# Fitting an antibody to the surface of CutA

How can an antibody grip a surface that mixes charged helices with loose chain ends? Charges need partners to offset the water they shed, methionines favor greasy neighbors, and exposed backbone calls for well-aimed hydrogen bonds. That was the problem posed by this site on the bacterial divalent-cation tolerance protein CutA.

Target sequence: MKFLFVYVTCKDRAEALNVGRAVVEARLAACANIIDGMDSIYWWQGELQVEKEAILIMKSRRDLFAELTAKVKSVHSYQVPCVVALPIEAGNEDYLNWLMAETKAIDMTK

Starting antibody Fv: VH: EVQLVQSGAEVKKPGASVKVSCKASGFIYDNLPAHWVRQRPGQGLEWIGWIITRTLDTMFDPKFQGKARITVDASISTAYLELSRLRSDDTAVYYCSREMMRYWGQGTLVTVSS VL: AVVMTQTPLSLPVTLGQPASISCKSSQSAENEYGDVYVNWFQQRPGQSPKRLIYLDDLLSSGVPDRFSGSGSGTDFTLKISRVEAEDLGVYYCWQSYHAPQTFGQGTKLEIK

Computed backbone of the complex, before any changes:
């Protein structure tokens, strides 16, 4: 079983809260952490952009990532939102069990 | 610290029923399965089934379907295994296990003899 | 039902040497993402089973790191890098991907 640290960028804190709430309510992530006040620098249509954004961090499972990504896209304002994940290399067992308990049950239909 | 304490040993006659309890002390997650497993004398482990406390969903091995019933009383943090129409080959140690089988009860010997 | 076949059924060992136990499932215990749903247990005489490894390769709290699990598809392995006296007992694999969930028949680890 792989656990994921999911990183999403949002236009502002309100969007990060809305997206995070939607994913957690659907049991696609166990929690969402919102950090406001990020400055982003990136190229867009040949011009260098400097924008304020918010960070959304979620802890989830690899087997939920496709559905999590679809949920984020369905509520996110960006046409191409940043939804990327890092594997959680290690975690304390009680926390990982909580993550399992608060996300969708593993489908054991075969 | 989580501990699973099972009810004491039982002696039953063929055709009777038995109900084994498994009380959890300490914190447990109600959305992870509670399992029941048996071990007949000199044999390996056999999975019976599970229950999820939050939803009351159950799953059983087909050979226990209609013979085993798994229930919970969340108010006292206790899961139960009930076996009906006991036969001598139901003589075994019955274990409960929780949190992806991290925690195990001490086992309950059920002896079925005429 | 998925049959979990353990080999060997009896494994004589020399203390300090490595040991390896194989478990083969009759159907894949791996999901479409490559996640494996196999646990390993040790049972010492007169005791309840003890979980060693869960979900293929995750080490349970309090279990020494000389134990490791691996596998894919239908083939799974428990390894002990250096056998110690406390490692004696019967070892079981268990799959939780298919219903009914099923144990292997056990492997007895004993002193040569």

All structures and binding effects here were computed, not measured. Numbering runs sequentially along each chain, and antibody residues are labeled VH or VL. A script chose the mutations, making each mutant from the best design so far, called the parent.

## Mutant 1

VH Tyr29 to Ser was paired with VL Leu59 to Gln. The tyrosine had hydrogen-bonded to the backbone of target Asp94 and lain against Asn97, Trp98 and Ala101; the leucine had no stable contact.

Of the two designs, the mutant was the better predicted binder by far, and it became the parent. Neither new residue held onto CutA. However, VH Asp30 now touched target Ala101, and VH Asn31 rearranged to bond with the backbones of Ala101 and Thr103. Removing the ring may have let the loop settle, though neither mutation was tested alone.

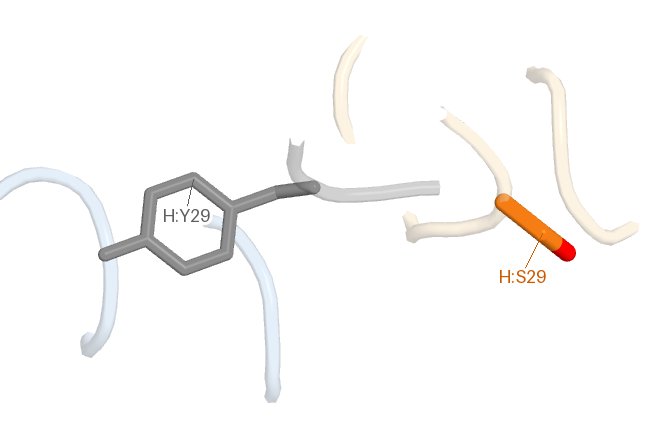
VH Tyr29 to Ser, with the old side chain gray and the new one orange; target residues, blue in these close-ups, are too distant to be drawn. Dashes in these pictures mark polar contacts in a single prediction; some don't hold up in repeat predictions, and the text doesn't count them.

## Mutant 2

This mutant combined VH Met100 to Tyr with VL Ala99 to Glu. The methionine had nestled against target Met100 and Ile106, while the alanine had touched Thr109 and made backbone bonds with Met108 and Lys110.

The outcome for predicted binding was a large loss. The tyrosine kept the methionine's partners. The glutamate formed a salt bridge with target Lys110, but sat near the negative Asp107 and gave up the backbone bonds, plausibly a poor trade.

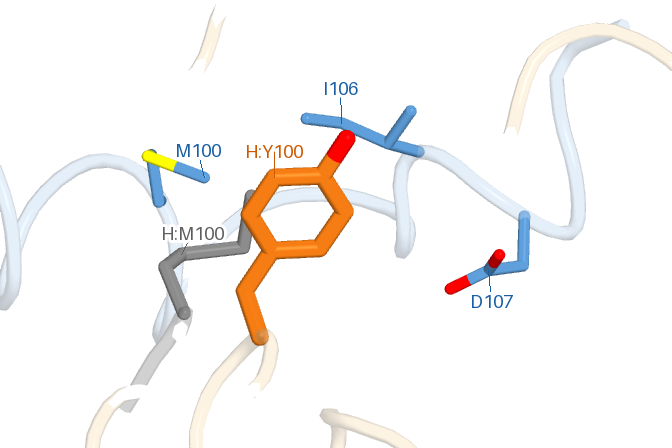
VH Met100 to Tyr beside target Met100, Ile106 and Asp107.

## Mutant 3

The mutations were VH Asp30 to Thr, VH Arg102 to Lys and VL His98 to Gln. The original residues had, respectively, touched target Ala101, formed salt bridges with Glu93 and Asp94, and rested on Lys110.

The mutant was predicted to fall far short of the parent and had no reliable docked structure. Lysine keeps the charge, but may not span neighboring acids as arginine's broad tip can.

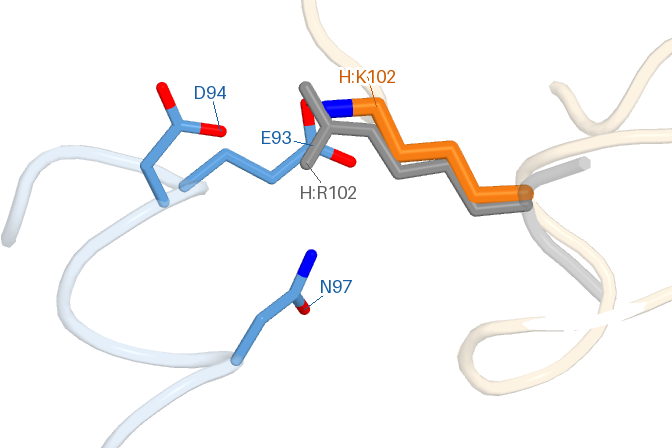
VH Arg102 to Lys near target Glu93, Asp94 and Asn97.

## Mutant 4

VL Tyr54 to Glu accompanied VL His98 to Tyr. The old tyrosine had grazed target Glu93, and the histidine had leaned on Lys110.

The parent was by far the better predicted binder. The new tyrosine still met target Lys110, but the glutamate found no lasting partner, and VH Arg102 lost its bridge to target Asp94. Adding acid near this acidic helix may have disturbed the fit.

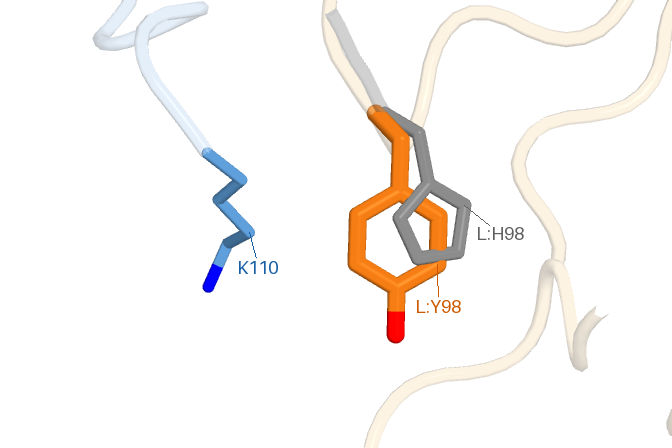
VL His98 to Tyr beside target Lys110.

## Mutant 5

Here the changes were VL Ser61 to Asn, Ser96 to Arg and Tyr97 to Asp. These positions had, in order, made a backbone bond to target Glu93, brushed Met108, and held Lys110 through packing and backbone bonding.

Predicted engagement dropped sharply, and the complex could not be modelled with confidence. Losing the ring or crowding CutA's tail with arginine could each have contributed.

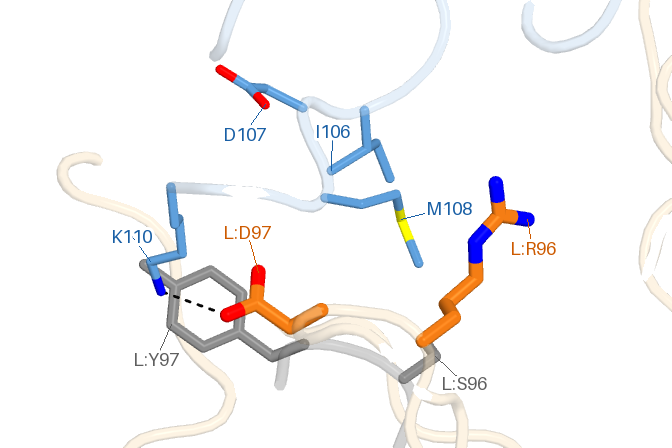
VL Tyr97 to Asp and Ser96 to Arg near target Ile106, Asp107, Met108 and Lys110.

## Mutant 6

VL Tyr33 to Leu came with VL Tyr54 to Arg and Ser96 to Asn. VL Tyr33 had covered target Arg62 and Asp63, its backbone bonding to Arg62; the others had only skimmed Glu93 and Met108.

This mutant badly underperformed the parent in prediction, and its placement was uncertain. Leucine may be a poor substitute for a flat, polar-tipped ring over charged residues.

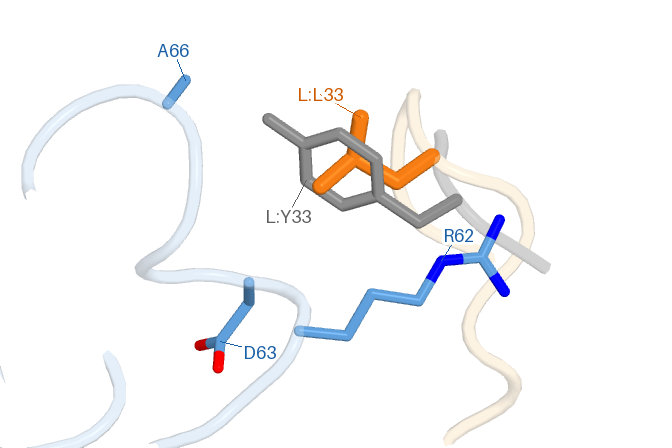
VL Tyr33 to Leu near target Arg62, Asp63 and Ala66.

## Mutant 7

VL Tyr33 to Gly was joined by VL Asp35 to Phe. Next to the tyrosine's contacts with target Arg62 and Asp63, the aspartate had touched Met1, bonded to the Lys2 backbone and paired with Arg62.

The prediction strongly favored the parent and gave the mutant no dependable orientation. Glycine offers no side chain for packing, and phenylalanine cannot replace a carboxylate's hydrogen bonds.

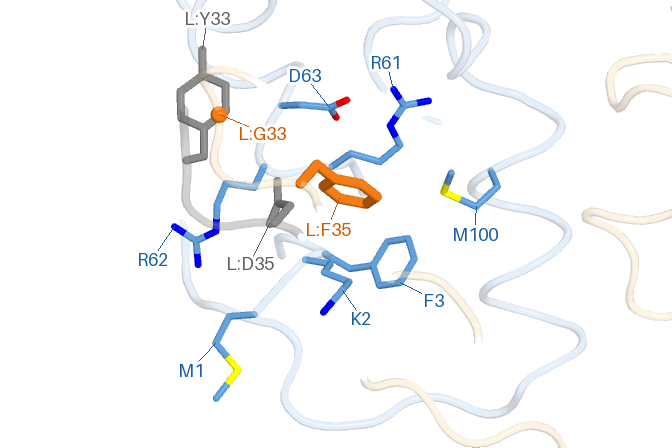
VL Asp35 to Phe and Tyr33 to Gly near target Met1, Lys2, Arg62 and Asp63.

## Mutant 8

This mutant carried VH Glu99 to Trp, VL Tyr54 to Phe and VL Ala99 to Gln. The glutamate had hydrogen-bonded to target Asn97, the tyrosine had grazed Glu93, and the alanine had lain along Met108 to Lys110.

The computed outcome was a heavy loss, with no convincing complex. Tryptophan may have been too bulky for the polar contact at target Asn97.

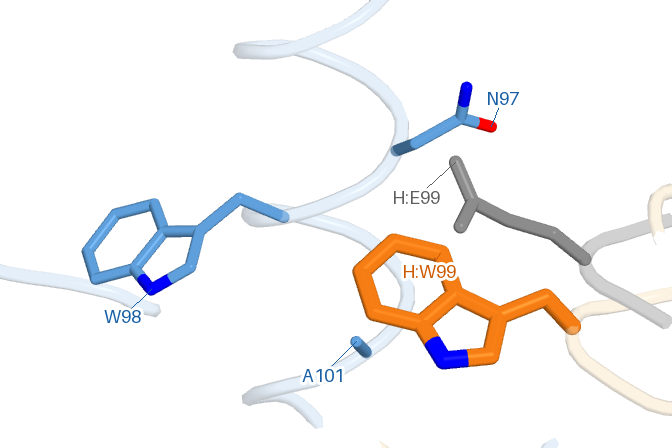
VH Glu99 to Trp near target Asn97, Trp98 and Ala101.

## Mutant 9

VH Asp30 to Leu was combined with VL Tyr33 to Arg and VL Ser61 to Asn. The old residues had met target Ala101, the Arg62–Asp63 pair and Glu93, respectively.

The mutant trailed the parent widely in predicted binding, and its docking was unresolved. The new arginine might have been repelled by target Arg62, or simply lacked the ring's fit.

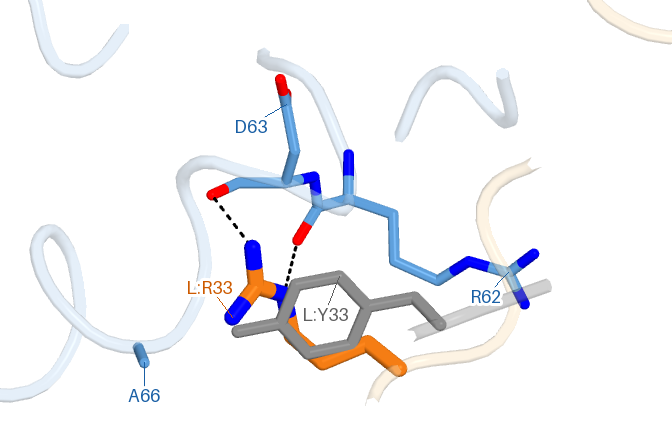
VL Tyr33 to Arg near target Arg62, Asp63 and Ala66.

## Mutant 10

VH Arg54 to Gln and VH Arg102 to Ser came with VL Leu55 to Val. The first arginine had sat near the like-charged target Arg27, the second had bridged Glu93 and Asp94, and the leucine had touched Met1.

The parent was expected to bind much better, and the mutant could not be placed reliably. Any relief from repulsion was probably outweighed by removing a partner for the target's acids.

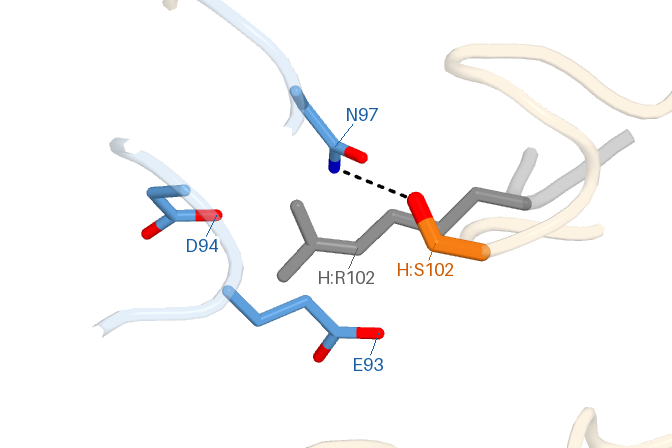
VH Arg102 to Ser near target Glu93, Asp94 and Asn97.

## Mutant 11

The changes were VH Asp30 to Val, VL Tyr54 to Lys and VL Ser61 to Tyr. The aspartate had contacted target Ala101, while the tyrosine had brushed Glu93 and the serine's backbone had bonded to it.

Modelled engagement fell steeply, leaving no trustworthy structure. Every mutant that enlarged VL Ser61 fared poorly, hinting at limited room, though each carried other changes.

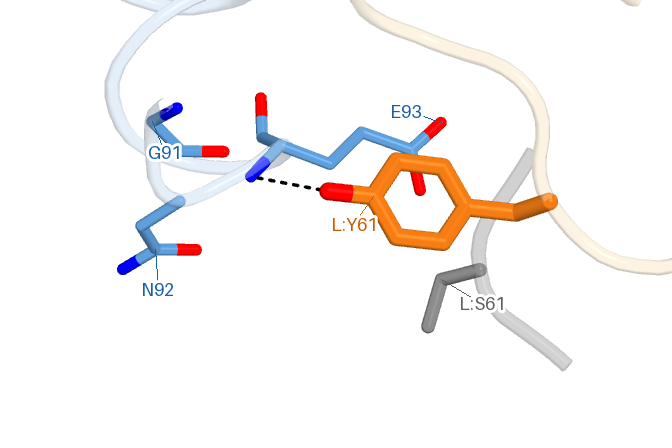
VL Ser61 to Tyr near target Gly91, Asn92 and Glu93.

## Mutant 12

VH Asn31 to Tyr, Pro33 to Phe and Met100 to Val went in together. The asparagine had bonded to the backbones of target Ala101 and Thr103, the proline had touched Met108, and the methionine had contacted Met100 and Ile106.

The mutant was predicted to lag far behind the parent, without a credible binding geometry. The added rings may have distorted a closely fitted loop.

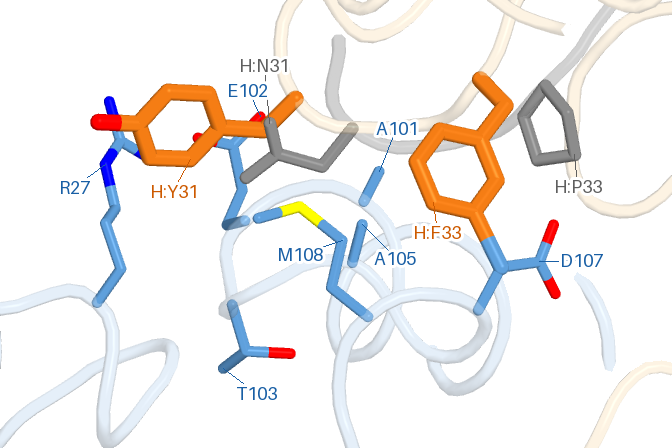
VH Asn31 to Tyr and Pro33 to Phe near target Ala101, Thr103, Ala105 and Met108.

## Mutant 13

VH Asp30 to Gly accompanied VL Gly34 to Ile and VL Tyr97 to Trp. The originals had touched target Ala101, skimmed Arg62 and held Lys110, respectively.

The parent remained much the stronger predicted binder, and the mutant's position was unclear. Moving glycines into and out of loops can alter their shape, but no contact evidence identified the cause.

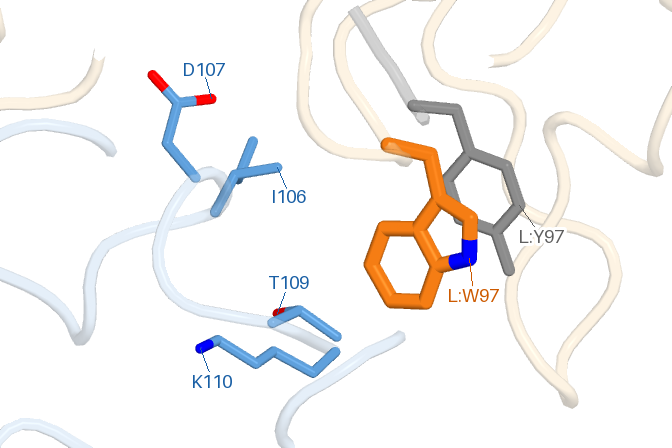
VL Tyr97 to Trp near target Ile106, Asp107, Thr109 and Lys110.

## Mutant 14

VH Leu32 to Phe was paired with VH Glu99 to Asp. The leucine had fitted against target Met100 and Ala101, and the glutamate had bonded to Asn97.

The result was a large predicted loss, with no well-defined complex. Both swaps preserve chemical character, so size may have mattered: phenylalanine needs more room, and aspartate has less reach.

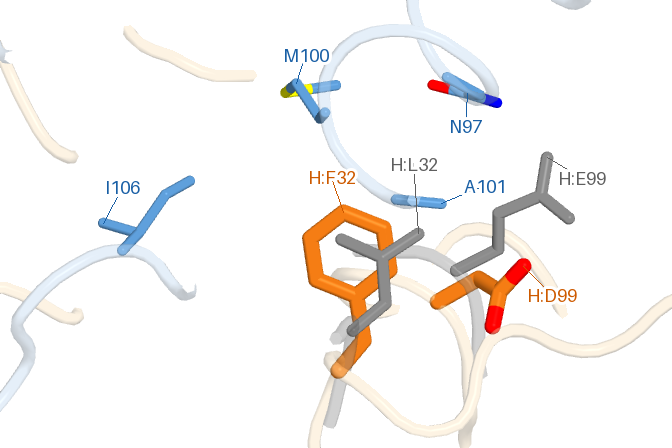
VH Leu32 to Phe and Glu99 to Asp near target Asn97, Met100, Ala101 and Ile106.

## Mutant 15

This mutant combined VL Tyr54 to Ser, Leu55 to Phe and Leu58 to Arg. These residues had, in order, grazed target Glu93, rested on Met1 and brushed Phe3.

The mutant was predicted to outbind the parent, and it became the new parent. The serine made no stable contact, but the phenylalanine reached both target Met1 and Met100. The arginine bonded to the Met1 backbone and lay against Phe3.

Aromatic rings suit methionine, and arginine offers both a stacking surface and hydrogen-bond donors. Together these gains may have outweighed the lost bonds from VL Tyr33 and Asp35 to target Arg62.

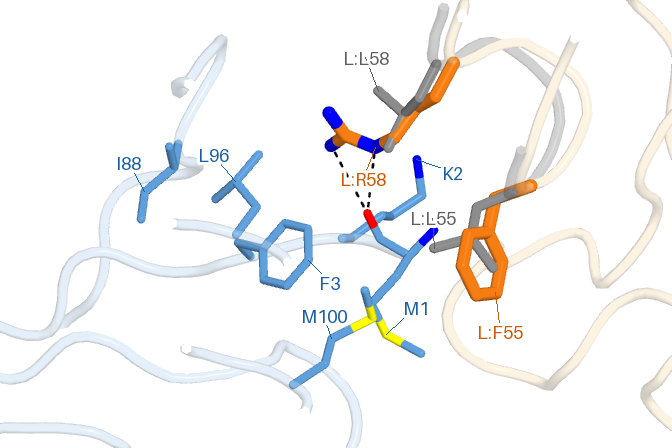
VL Leu55 to Phe and Leu58 to Arg near target Met1, Phe3 and Met100.

## Mutant 16

VH Arg54 to Asn came with VL Tyr33 to Asn and VL Asp35 to Trp. In the new parent, the arginine had bridged target Glu102, the tyrosine had covered Arg62 and Asp63, and the aspartate had met Met1 and the Lys2 backbone.

The parent was the better predicted binder by a wide margin, and the mutant lacked a reliable fit. Disrupting several contacts at once probably cost too much.

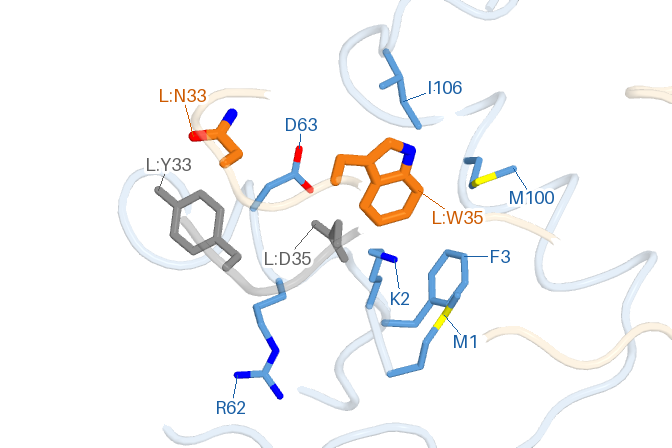
VL Asp35 to Trp and Tyr33 to Asn near target Met1, Lys2, Arg62 and Asp63.

## Mutant 17

The mutations were VL Tyr97 to Glu, His98 to Val and Ala99 to Phe. All had contacted target Lys110, the tyrosine and alanine through backbone bonds, and the alanine had also touched Thr109.

Predicted engagement suffered a large loss. The phenylalanine kept the alanine's contacts, but the valine scarcely reached target Lys110, and the glutamate traded packing and backbone bonding for a salt bridge. As in mutant 2, an exposed charge pair seemed poor compensation.

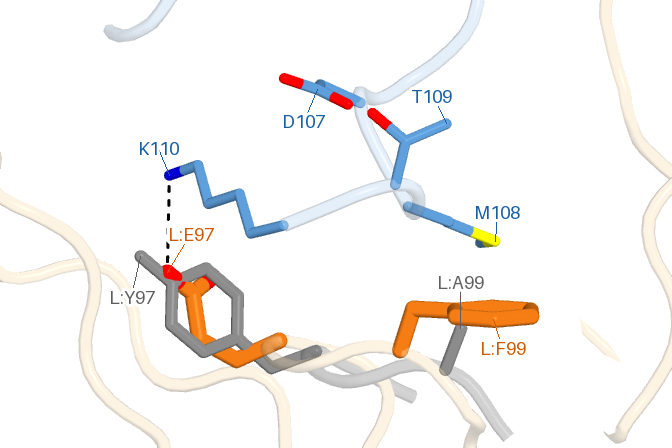
VL Ala99 to Phe and Tyr97 to Glu along target Asp107, Met108, Thr109 and Lys110.

## The resulting design

The overall best was mutant 15, carrying VH Tyr29 to Ser and VL Tyr54 to Ser, Leu55 to Phe, Leu58 to Arg and Leu59 to Gln. Its predicted binding was far better than the starting antibody's, though the modelled interface was only moderately certain.

Final sequence: VH: EVQLVQSGAEVKKPGASVKVSCKASGFISDNLPAHWVRQRPGQGLEWIGWIITRTLDTMFDPKFQGKARITVDASISTAYLELSRLRSDDTAVYYCSREMMRYWGQGTLVTVSS VL: AVVMTQTPLSLPVTLGQPASISCKSSQSAENEYGDVYVNWFQQRPGQSPKRLISFDDRQSSGVPDRFSGSGSGTDFTLKISRVEAEDLGVYYCWQSYHAPQTFGQGTKLEIK

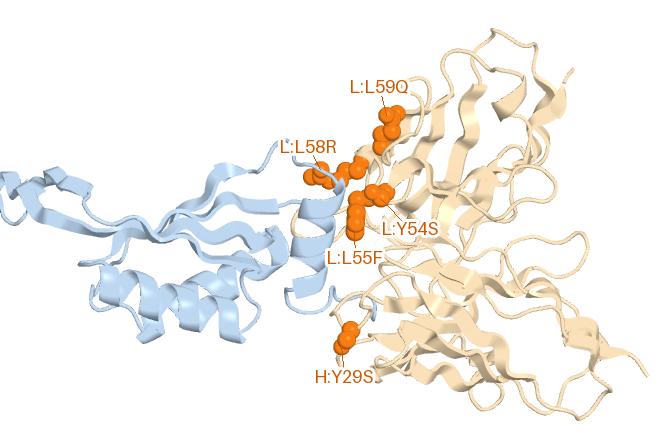
The whole final complex, with CutA pale blue, the antibody pale orange and side chains that differ from the start as orange spheres.

## What CutA asks of a binder

Because mutations always came in groups, single-position preferences remain inferences. Along the target's last helix, the predictions favored arginines at VH 102 and VL 51 for Glu93, with the former also reaching Asp94. They also favored a small VL Ser61 beside Glu93, VH Glu99 for Asn97, and VH Arg54 for Glu102.

The target's greasy patches suited VH Leu32 and Met100 around Met100, and VH Pro33 and Trp50 at Met108. Its N-terminus suited an aromatic at VL 55, arginine at VL 58 and aspartate at VL 35, while VL Tyr33 covered Arg62 and Asp63. Backbone bonds mattered in the models too, from VH Asn31, beside a small residue at VH 29, and from VL Tyr97 and Ala99.

The predictions argued against putting bulky rings in place of short polar contacts, removing the partners of the acidic helix, and giving up packing and backbone bonds for a salt bridge to target Lys110.